# Reading a minibinder's interface with a CHAP domain

The starting design is an 80-residue minibinder that lays two helices across a loop-rich face of a CHAP domain-containing protein. All structures and binding effects here are computed, not measured.

Target: MYYSGNILVIEIAKNEIGNKGGEKYWRWYGFNQRVNWCAIFLSWCANESGTINDTIPRFSLCTDGVKWYKDHSKWKNKSYIPQTGDIIFFDWNGDGHVQHVGIVEKVENDKVYTIEGNSKDEVRNKNYSLTNKSIYGYGSVN

Starting design: MAEYTDDMSDEEKDEFFRRFPLENAKEGVKVLKEKENPTKEELKEAARQLLVALGNAPPEDPEERKELKAWAEEQLEKEQ

Predicted structure:
């Protein structure tokens, strides 16, 4: 049996649910003080799973993540219905600037379920309507 | 920025923790600008932290974004 796509990344992210402050992740990344750590968290999970720079880039800026998926022909607009292991990006302000990122755990009943770092300063499982205006788009795992 | 309280809504808590790194990075830059002889490494560290905050939670004012970004990029381009 082997893991494909980002299934192992999701398992690793689930084990982190409830961790607060992000110090484990942003200190690993190379910072000595708190920074926004949603992208860093996904990079950390990918590193732990052995898939960093394969299915998930090493990144601290959400815009770098979006660029990476576009450069690899894996970017999907917000009308796409995501799959388990896809990477979800958010624009909270509606101004075209991506600000947050998470990993898709599943889609059920017209909702996307995510695992996110830096959600109220912790790793949380969340969900959103598939039509939520804050969804910016997706990076496909394939 | 408003102070954190436990009775804030989830949305208010999310906003607080999204904005806090930018406010902290800006204060760090202010402190370094007032310091008589900041080291190049102190300036570069502050610049790196500021760029992450600007990229993920920029201030509403686009001119403030540009000014902070320009300062940060200047520090990272300086030699040793």
């Amino acid at each position: 049996m082997y893991y494909s796509g980002n299934i192992l990344v999701i398992e690793i992210a689930k084990n982190e649910i409830g961790n607060k402050g992000g110090e484990k992740y942003w200190r690993w990344y190379g910072f000595n003080q708190r920074v926004n750590w949603c992208a860093i968290f996904l990079s950390w999970c990918a590193n732990e799973s052995g898939t960093i720079n394969d299915t998930i880039p090493r990144f601290s800026l959400c815009t770098d993540g979006v660029k990476w998926y576009k450069d690899h022909s894996k970017w999907k607009n917000k009308s796409y219905i995501p799959q388990t292991g896809d990477i979800i990006f958010f624009d909270w302000n509606g101004d075209g600037h991506v600000q947050h990122v998470g990993i898709v755990e599943k889609v059920e009943n017209d909702k996307v379920y995510t695992i996110e770092g830096n959600s109220k300063d912790e790793v949380r499982n969340k969900n959103y309507s598939l039509t939520n205006k804050s969804i910016y788009g997706y990076g496909s795992v394939n | 920025m408003a102070e954190y309280t436990d009775d804030m809504s989830d949305e208010e808590k999310d906003e607080f923790f999204r904005r806090f790194p930018l406010e902290n990075a800006k204060e760090g830059v202010k402190v370094l600008k007032e310091k008589e002889n900041p080291t190049k490494e102190e300036l570069k560290e502050a610049a790196r932290q500021l760029l992450v905050a600007l990229g993920n939670a920029p201030p509403e004012d686009p001119e403030e974004r540009k000014e902070l970004k320009a300062w940060a990029e200047e520090q990272l381009e300086k030699e040793q």

Binder helix 1 runs from target Lys120 to the target's Phe31–Asn36 loop. Helix 2 crosses that loop and reaches target Ser60–Cys62 and His97. Each design mutates the working design, the best so far. Residues belong to the binder unless marked as the target's.

## Both helices and the target's Phe31–Asn36 loop

Problem: Does p.Asp10Arg with p.Gln49Asp weaken the interaction?

Solution: Yes, the predicted interaction weakens greatly, and no reliable pose emerges. Asp10's salt bridge to target Lys120 plausibly turns into repulsion, while aspartate may be too short and charged to replace Gln49 against target Phe31, Gln33 and Val35.

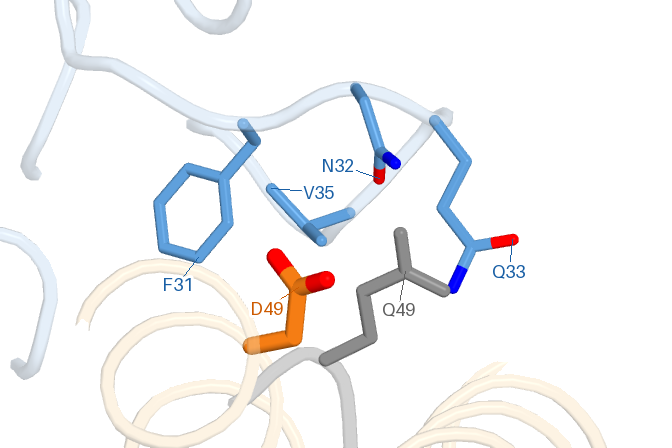
Close-up of p.Gln49Asp, old side chain gray and new orange, with target Phe31, Asn32, Gln33 and Val35 in blue. Only one of the repeated predictions is pictured each time, with dashes for its possible hydrogen bonds; the description keeps to bonds found in a majority of the models.

Problem: Does p.Arg18Met with p.Phe20Glu raise, lower or preserve binding?

Solution: It raises predicted binding, and both mutations carry forward. Phe20 only grazes target Arg34, whereas Glu20 forms a salt bridge with it, and Pro21 now packs there too. Position 18 keeps its backbone hydrogen bond to target Asn36 while trading target Trp92 for His100. Either mutation could contribute.

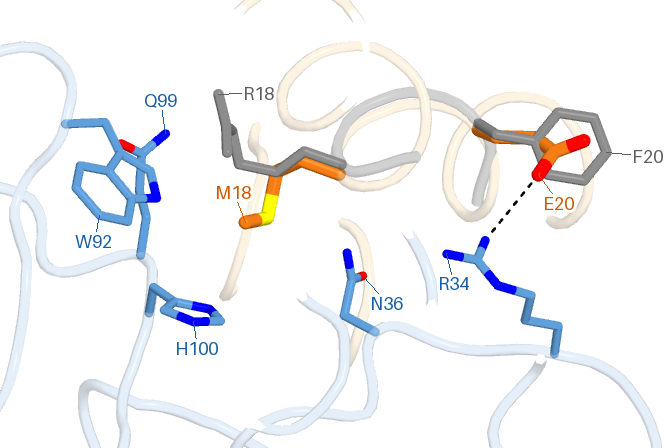
Mutations p.Arg18Met and p.Phe20Glu with target Arg34, Asn36, Trp92 and His100.

Problem: Does p.Asn24Leu with p.Asn56Val cost us any binding?

Solution: Yes, much predicted binding is lost, and the binder's placement becomes uncertain. Asn24 hardly reaches target Gln33, but Asn56 hydrogen-bonds to the backbone of target Ser60 and Cys62, which valine's side chain cannot do.

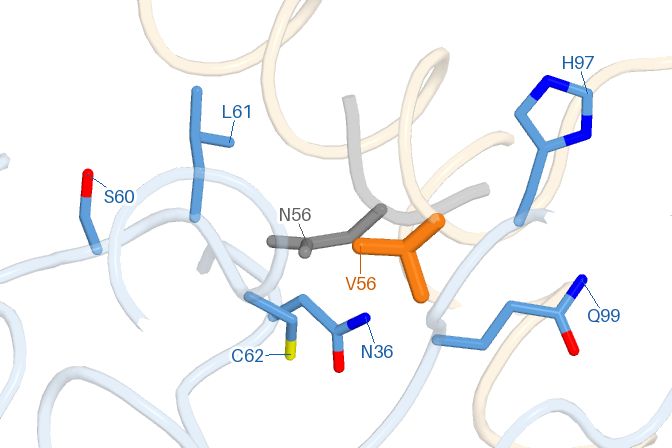
Mutation p.Asn56Val with target Asn36, Ser60, Leu61 and Cys62.

Problem: Does p.Glu45Leu with p.Glu79Ala leave affinity intact?

Solution: Predicted affinity actually increases, and both mutations stay. Leu45 keeps the contact with target Asn32 and adds target Phe31, a natural nonpolar partner. Position 79, on helix 3, makes no lasting contact either way.

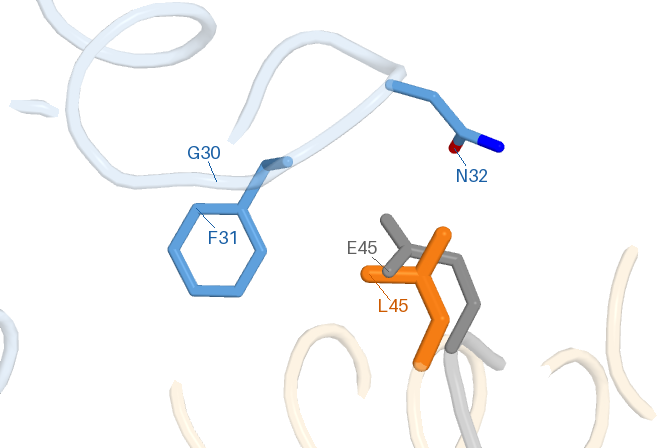
Mutation p.Glu45Leu with target Gly30, Phe31 and Asn32.

Problem: Which binds more tightly, the variant with p.Asp14Tyr and p.Leu51Ile or the working design?

Solution: The working design is predicted to. Asp14 rests against target Lys120 and Leu51 brushes target Leu61. The variant sits differently, with neither replacement holding a contact.

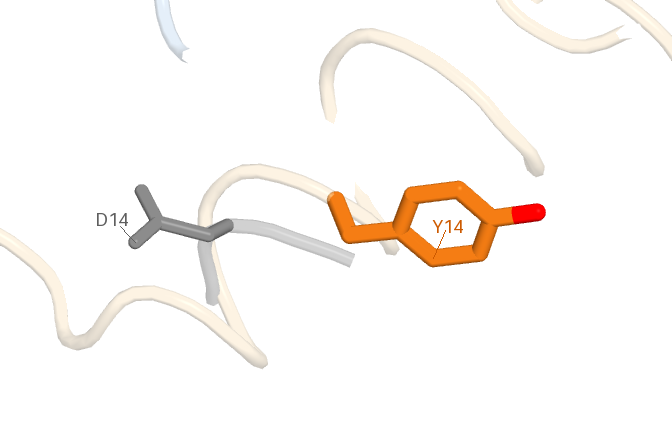
Mutation p.Asp14Tyr, with the old and new binders superimposed.

Problem: Does p.Met18Arg with p.Gln49Leu weaken the interaction?

Solution: No, the modelled interaction tightens, giving a new working design. Arg18 regains target Trp92, and Asp10 adds a salt bridge to target Arg124. Leu49 gives up hydrogen bonding to target Asn32 and contact with target Val35 but stays against target Phe31 and Gln33, suggesting that packing suffices here.

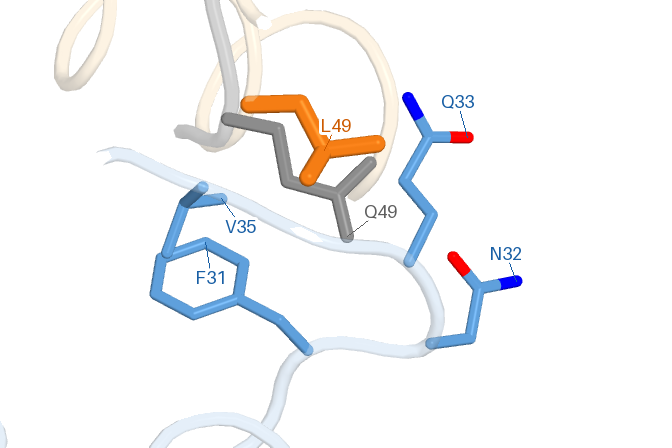
Mutation p.Gln49Leu with target Phe31, Asn32, Gln33 and Val35.

Problem: Does p.Leu45Lys with p.Ala53Ser raise, lower or preserve binding?

Solution: It raises computed binding, so both mutations are kept. The contacts do not explain why: Lys45 loosens against target Asn32, Ser53 skims target Asn36 just as alanine does, and Arg48 leaves target Phe31.

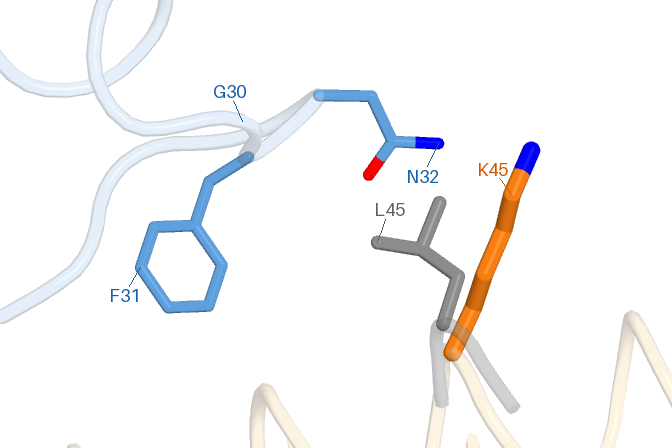
Mutation p.Leu45Lys with target Gly30, Phe31 and Asn32.

## Around target Lys120 and Ser60–Cys62

Problem: Does p.Asp14Glu with p.Glu20Lys leave affinity intact?

Solution: No, predicted affinity drops sharply. Glu14 retains target Lys120 and even adds a salt bridge to target Arg124. Lys20, however, loses the bridge to target Arg34, and Phe17 and Pro21 lose that residue too, possibly because the positive charges repel.

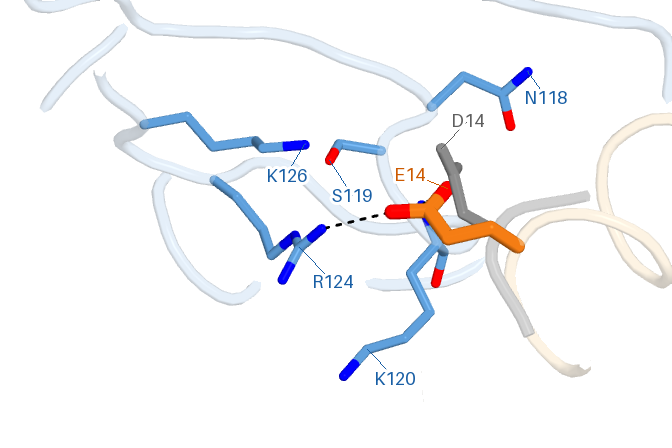
Mutation p.Asp14Glu with target Lys120, Arg124 and Lys126.

Problem: Which binds more tightly, the variant with p.Gly55Tyr and p.Asn56Met or the working design?

Solution: The working design does, by prediction. Tyr55 lies against target Leu61, and Met56 against target Asn36, Leu61 and Cys62. That packing apparently cannot repay the lost hydrogen bonds, from Gly55's backbone to target His97 and from Asn56 to the target backbone.

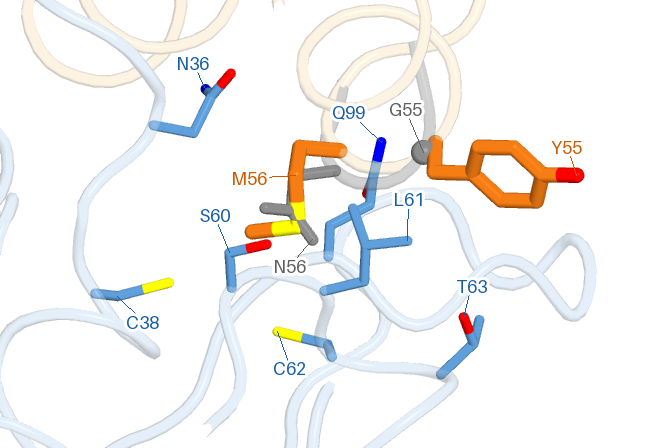
Mutations p.Gly55Tyr and p.Asn56Met with target Asn36, Ser60, Leu61 and Cys62.

Problem: Does p.Asp14Glu with p.Asn56Phe weaken the interaction?

Solution: Yes, the computed interaction is far weaker. Glu14 keeps the hydrogen bond to target Lys120, but Asp10 loses target Arg124. Phe56 touches target Asn36, Cys38, Cys62 and Gln99, yet its ring cannot supply asparagine's hydrogen bonds.

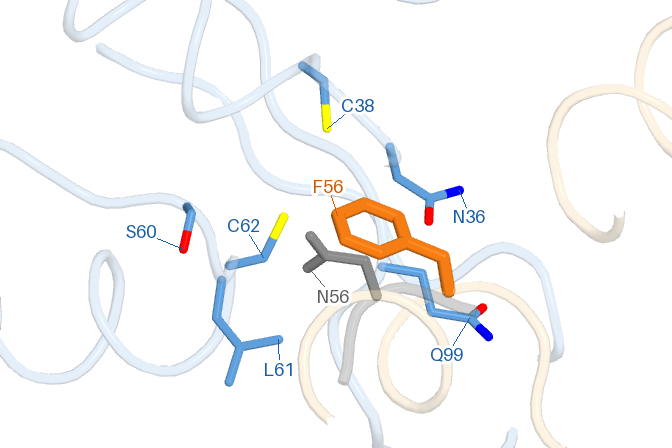
Mutation p.Asn56Phe with target Asn36, Cys38, Cys62 and Gln99.

Problem: Does p.Asp14Asn with p.Asn56Ser raise, lower or preserve binding?

Solution: It greatly lowers predicted binding. Asn14 preserves the contacts with target Lys120 but lacks the complementary charge. Ser56 retains only target Asn36: although polar, it seems too short to bond to target Ser60 and Cys62.

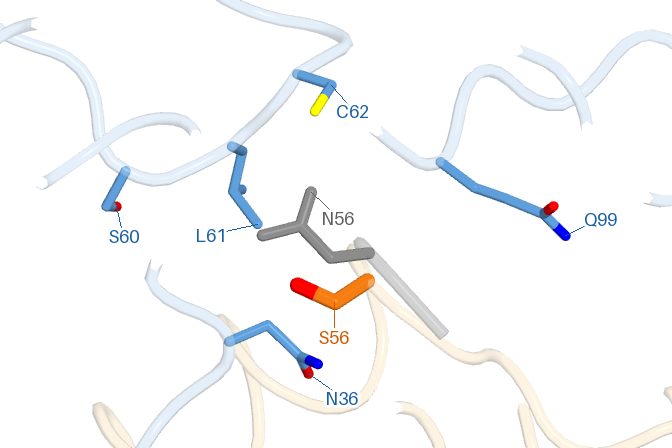
Mutation p.Asn56Ser with target Asn36, Ser60, Leu61 and Cys62.

## Target Arg34–Asn36 and the patches on either side

Problem: Does p.Asp10Gln with p.Glu20Asp cost us any binding?

Solution: Yes, the predicted loss is large, with no dependable pose. Gln10 lacks the charge that pairs Asp10 with target Lys120 and Arg124. Asp20 keeps its charge but may fall short of target Arg34.

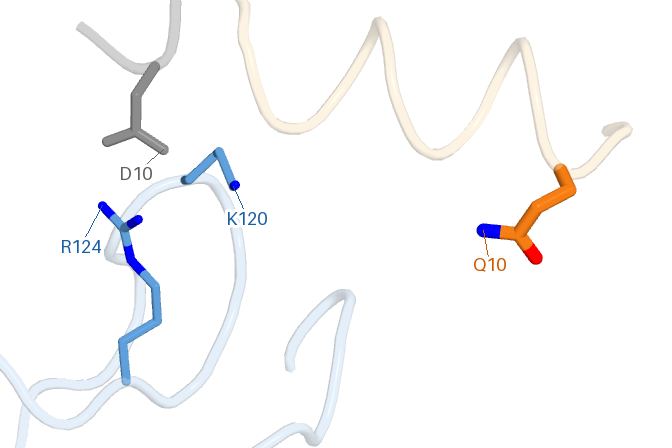
Mutation p.Asp10Gln, overlaid on the working design's pose, with target Lys120 and Arg124.

Problem: Does p.Pro21Val with p.Leu49Gln leave affinity intact?

Solution: No, modelled affinity falls steeply. Val21 covers target Arg34–Asn36 as proline does, while Gln49 loses target Phe31 and bonds to the backbone of target Arg34. Arg18 also leaves target Asn36 and Trp92, so the disturbance appears to spread.

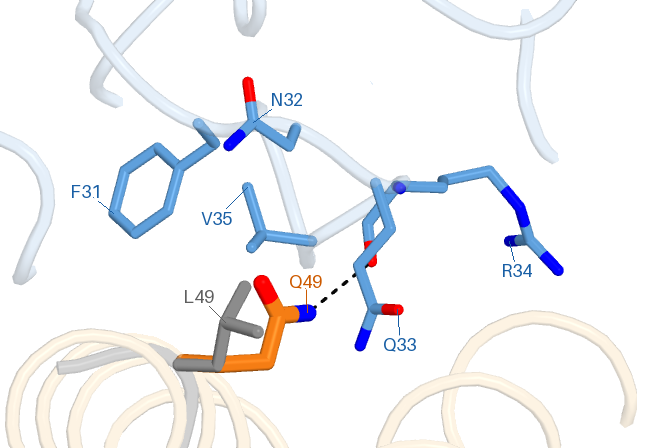
Mutation p.Leu49Gln with target Phe31, Gln33 and Arg34.

Problem: Which binds more tightly, the variant with p.Arg18Asp and p.Pro21Lys or the working design?

Solution: The working design, by a wide predicted margin; the variant cannot be placed reliably. Aspartate probably lacks Arg18's reach to target Trp92, and a long, positive lysine may fit poorly where Pro21 meets target Arg34.

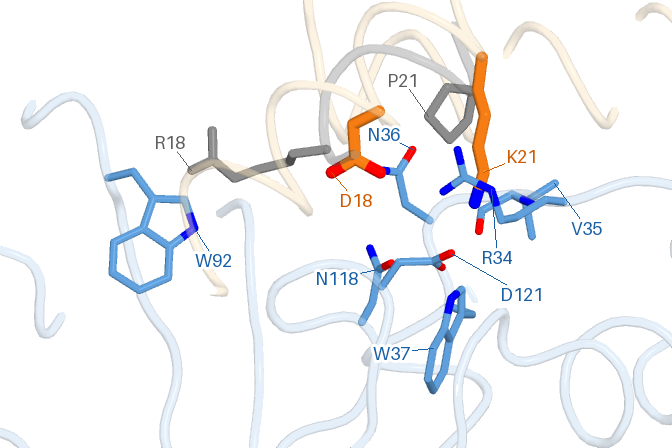
Mutations p.Arg18Asp and p.Pro21Lys, overlaid on the working design's pose, with target Arg34, Asn36 and Trp92.

Problem: Does p.Asp14Val with p.Arg18Lys weaken the interaction?

Solution: Yes, severely in the prediction, which leaves the pose unresolved. Valine's side chain cannot reproduce Asp14's hydrogen bond to the backbone of target Lys120. Lysine keeps Arg18's charge but may lie differently against target Trp92.

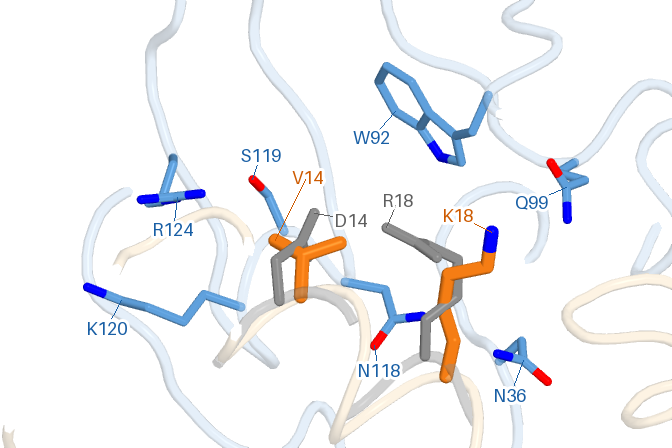
Mutations p.Asp14Val and p.Arg18Lys, overlaid on the working design's pose, with target Asn36, Trp92 and Lys120.

Problem: Does p.Val52Leu with p.Asn56Trp raise, lower or preserve binding?

Solution: It lowers expected binding substantially. Trp56 spreads onto target Phe31 and Val35 and keeps the hydrogen bond to target Ser60, but not Cys62. Leu52 trades target Val35 and Ser60 for Leu61, and Leu49 loses target Phe31, suggesting that the added bulk displaces neighbors.

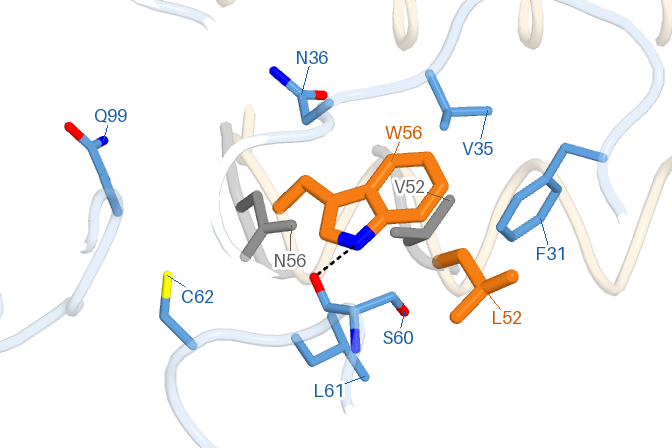
Mutations p.Val52Leu and p.Asn56Trp with target Phe31, Val35, Ser60 and Leu61.

Problem: Does p.Asp14Leu with p.Glu20Gln cost us any binding?

Solution: Yes, the computed cost is heavy, and no trustworthy pose remains. The acids facing target Lys120 and Arg34 both disappear. Glutamine has glutamate's length but cannot form a salt bridge.

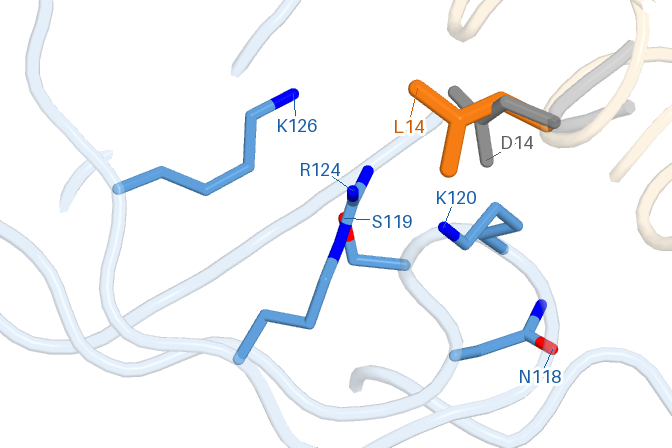
Mutation p.Asp14Leu, overlaid on the working design's pose, with target Lys120 and Arg124.

Problem: Does p.Glu20Leu with p.Ala57Leu leave affinity intact?

Solution: No, predicted affinity drops a long way. Leu20 touches target Arg34, probably a poor substitute for charge pairing. Leu57 loses alanine's faint contact with target Asn36 and Gln99. Phe17's hydrogen bond to target Arg34 and Asp10's bridge to target Arg124 also go.

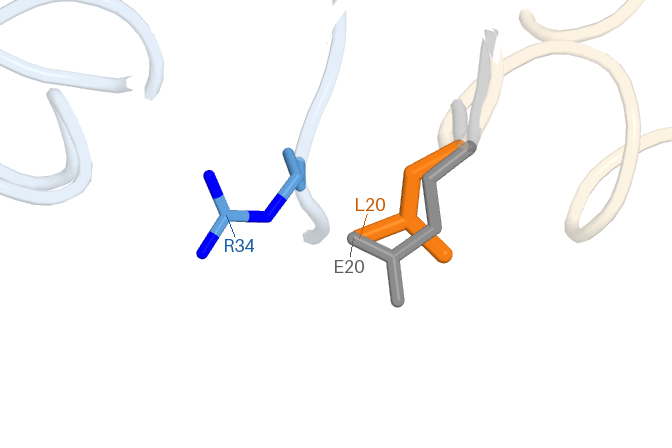
Mutation p.Glu20Leu with target Arg34.

Problem: Which binds more tightly, the variant with p.Glu20Tyr and p.Pro21Glu or the working design?

Solution: The working design is predicted to bind far more tightly, and the variant's position is unclear. Tyr20 cannot form the salt bridge to target Arg34. An acid next door does not rescue the design, perhaps because it replaces proline's compact fit against target Arg34–Asn36.

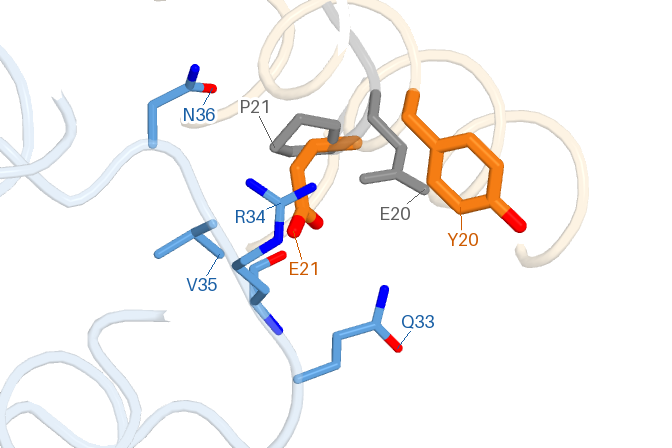
Mutations p.Glu20Tyr and p.Pro21Glu, overlaid on the working design's pose, with target Arg34, Val35 and Asn36.

## The whole interface

The best design overall carries p.Phe20Glu, p.Glu45Lys, p.Gln49Leu, p.Ala53Ser and p.Glu79Ala. Its predicted binding is far better than the starting design's, and its interface is modelled with confidence.

Final design: MAEYTDDMSDEEKDEFFRREPLENAKEGVKVLKEKENPTKEELKKAARLLLVSLGNAPPEDPEERKELKAWAEEQLEKAQ

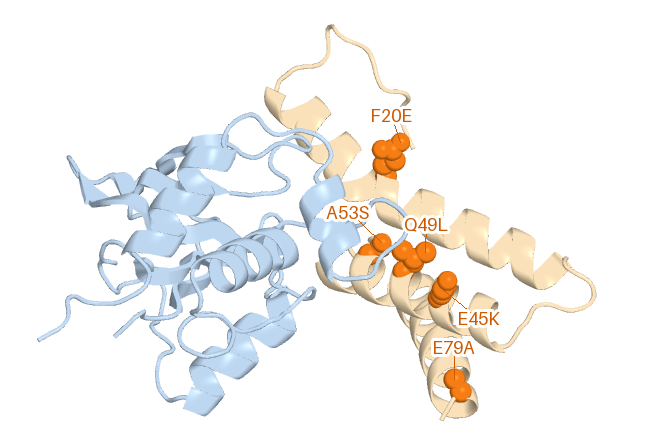
The final complex, target pale blue and binder pale orange, with side chains that differ from the start as orange spheres.

Because the mutations come in pairs, each position's preference is an inference. On helix 1, the predictions favor acids facing the target's basic residues: Asp10 at target Lys120 and Arg124, Asp14 at target Lys120, and Glu20 at target Arg34. Lys13 and Phe17 add packing against target Lys120, Arg18 reaches target Trp92 (methionine also appears acceptable at 18), and compact Pro21 fits target Arg34–Asn36.

On helix 2, they favor modest nonpolar side chains, Leu49 and Val52, against target Phe31. Gly55 and the nearby loop's Pro58 meet target His97, while Asn56's amide bonds to the backbone of target Ser60 and Cys62. Position 45 accepts leucine or lysine.

The predictions disfavor designs that neutralize, reverse or resize those helix 1 acids, replace Pro21, or exchange Asn56 for a shorter, greasier or bulkier side chain, even one that touches more of the target.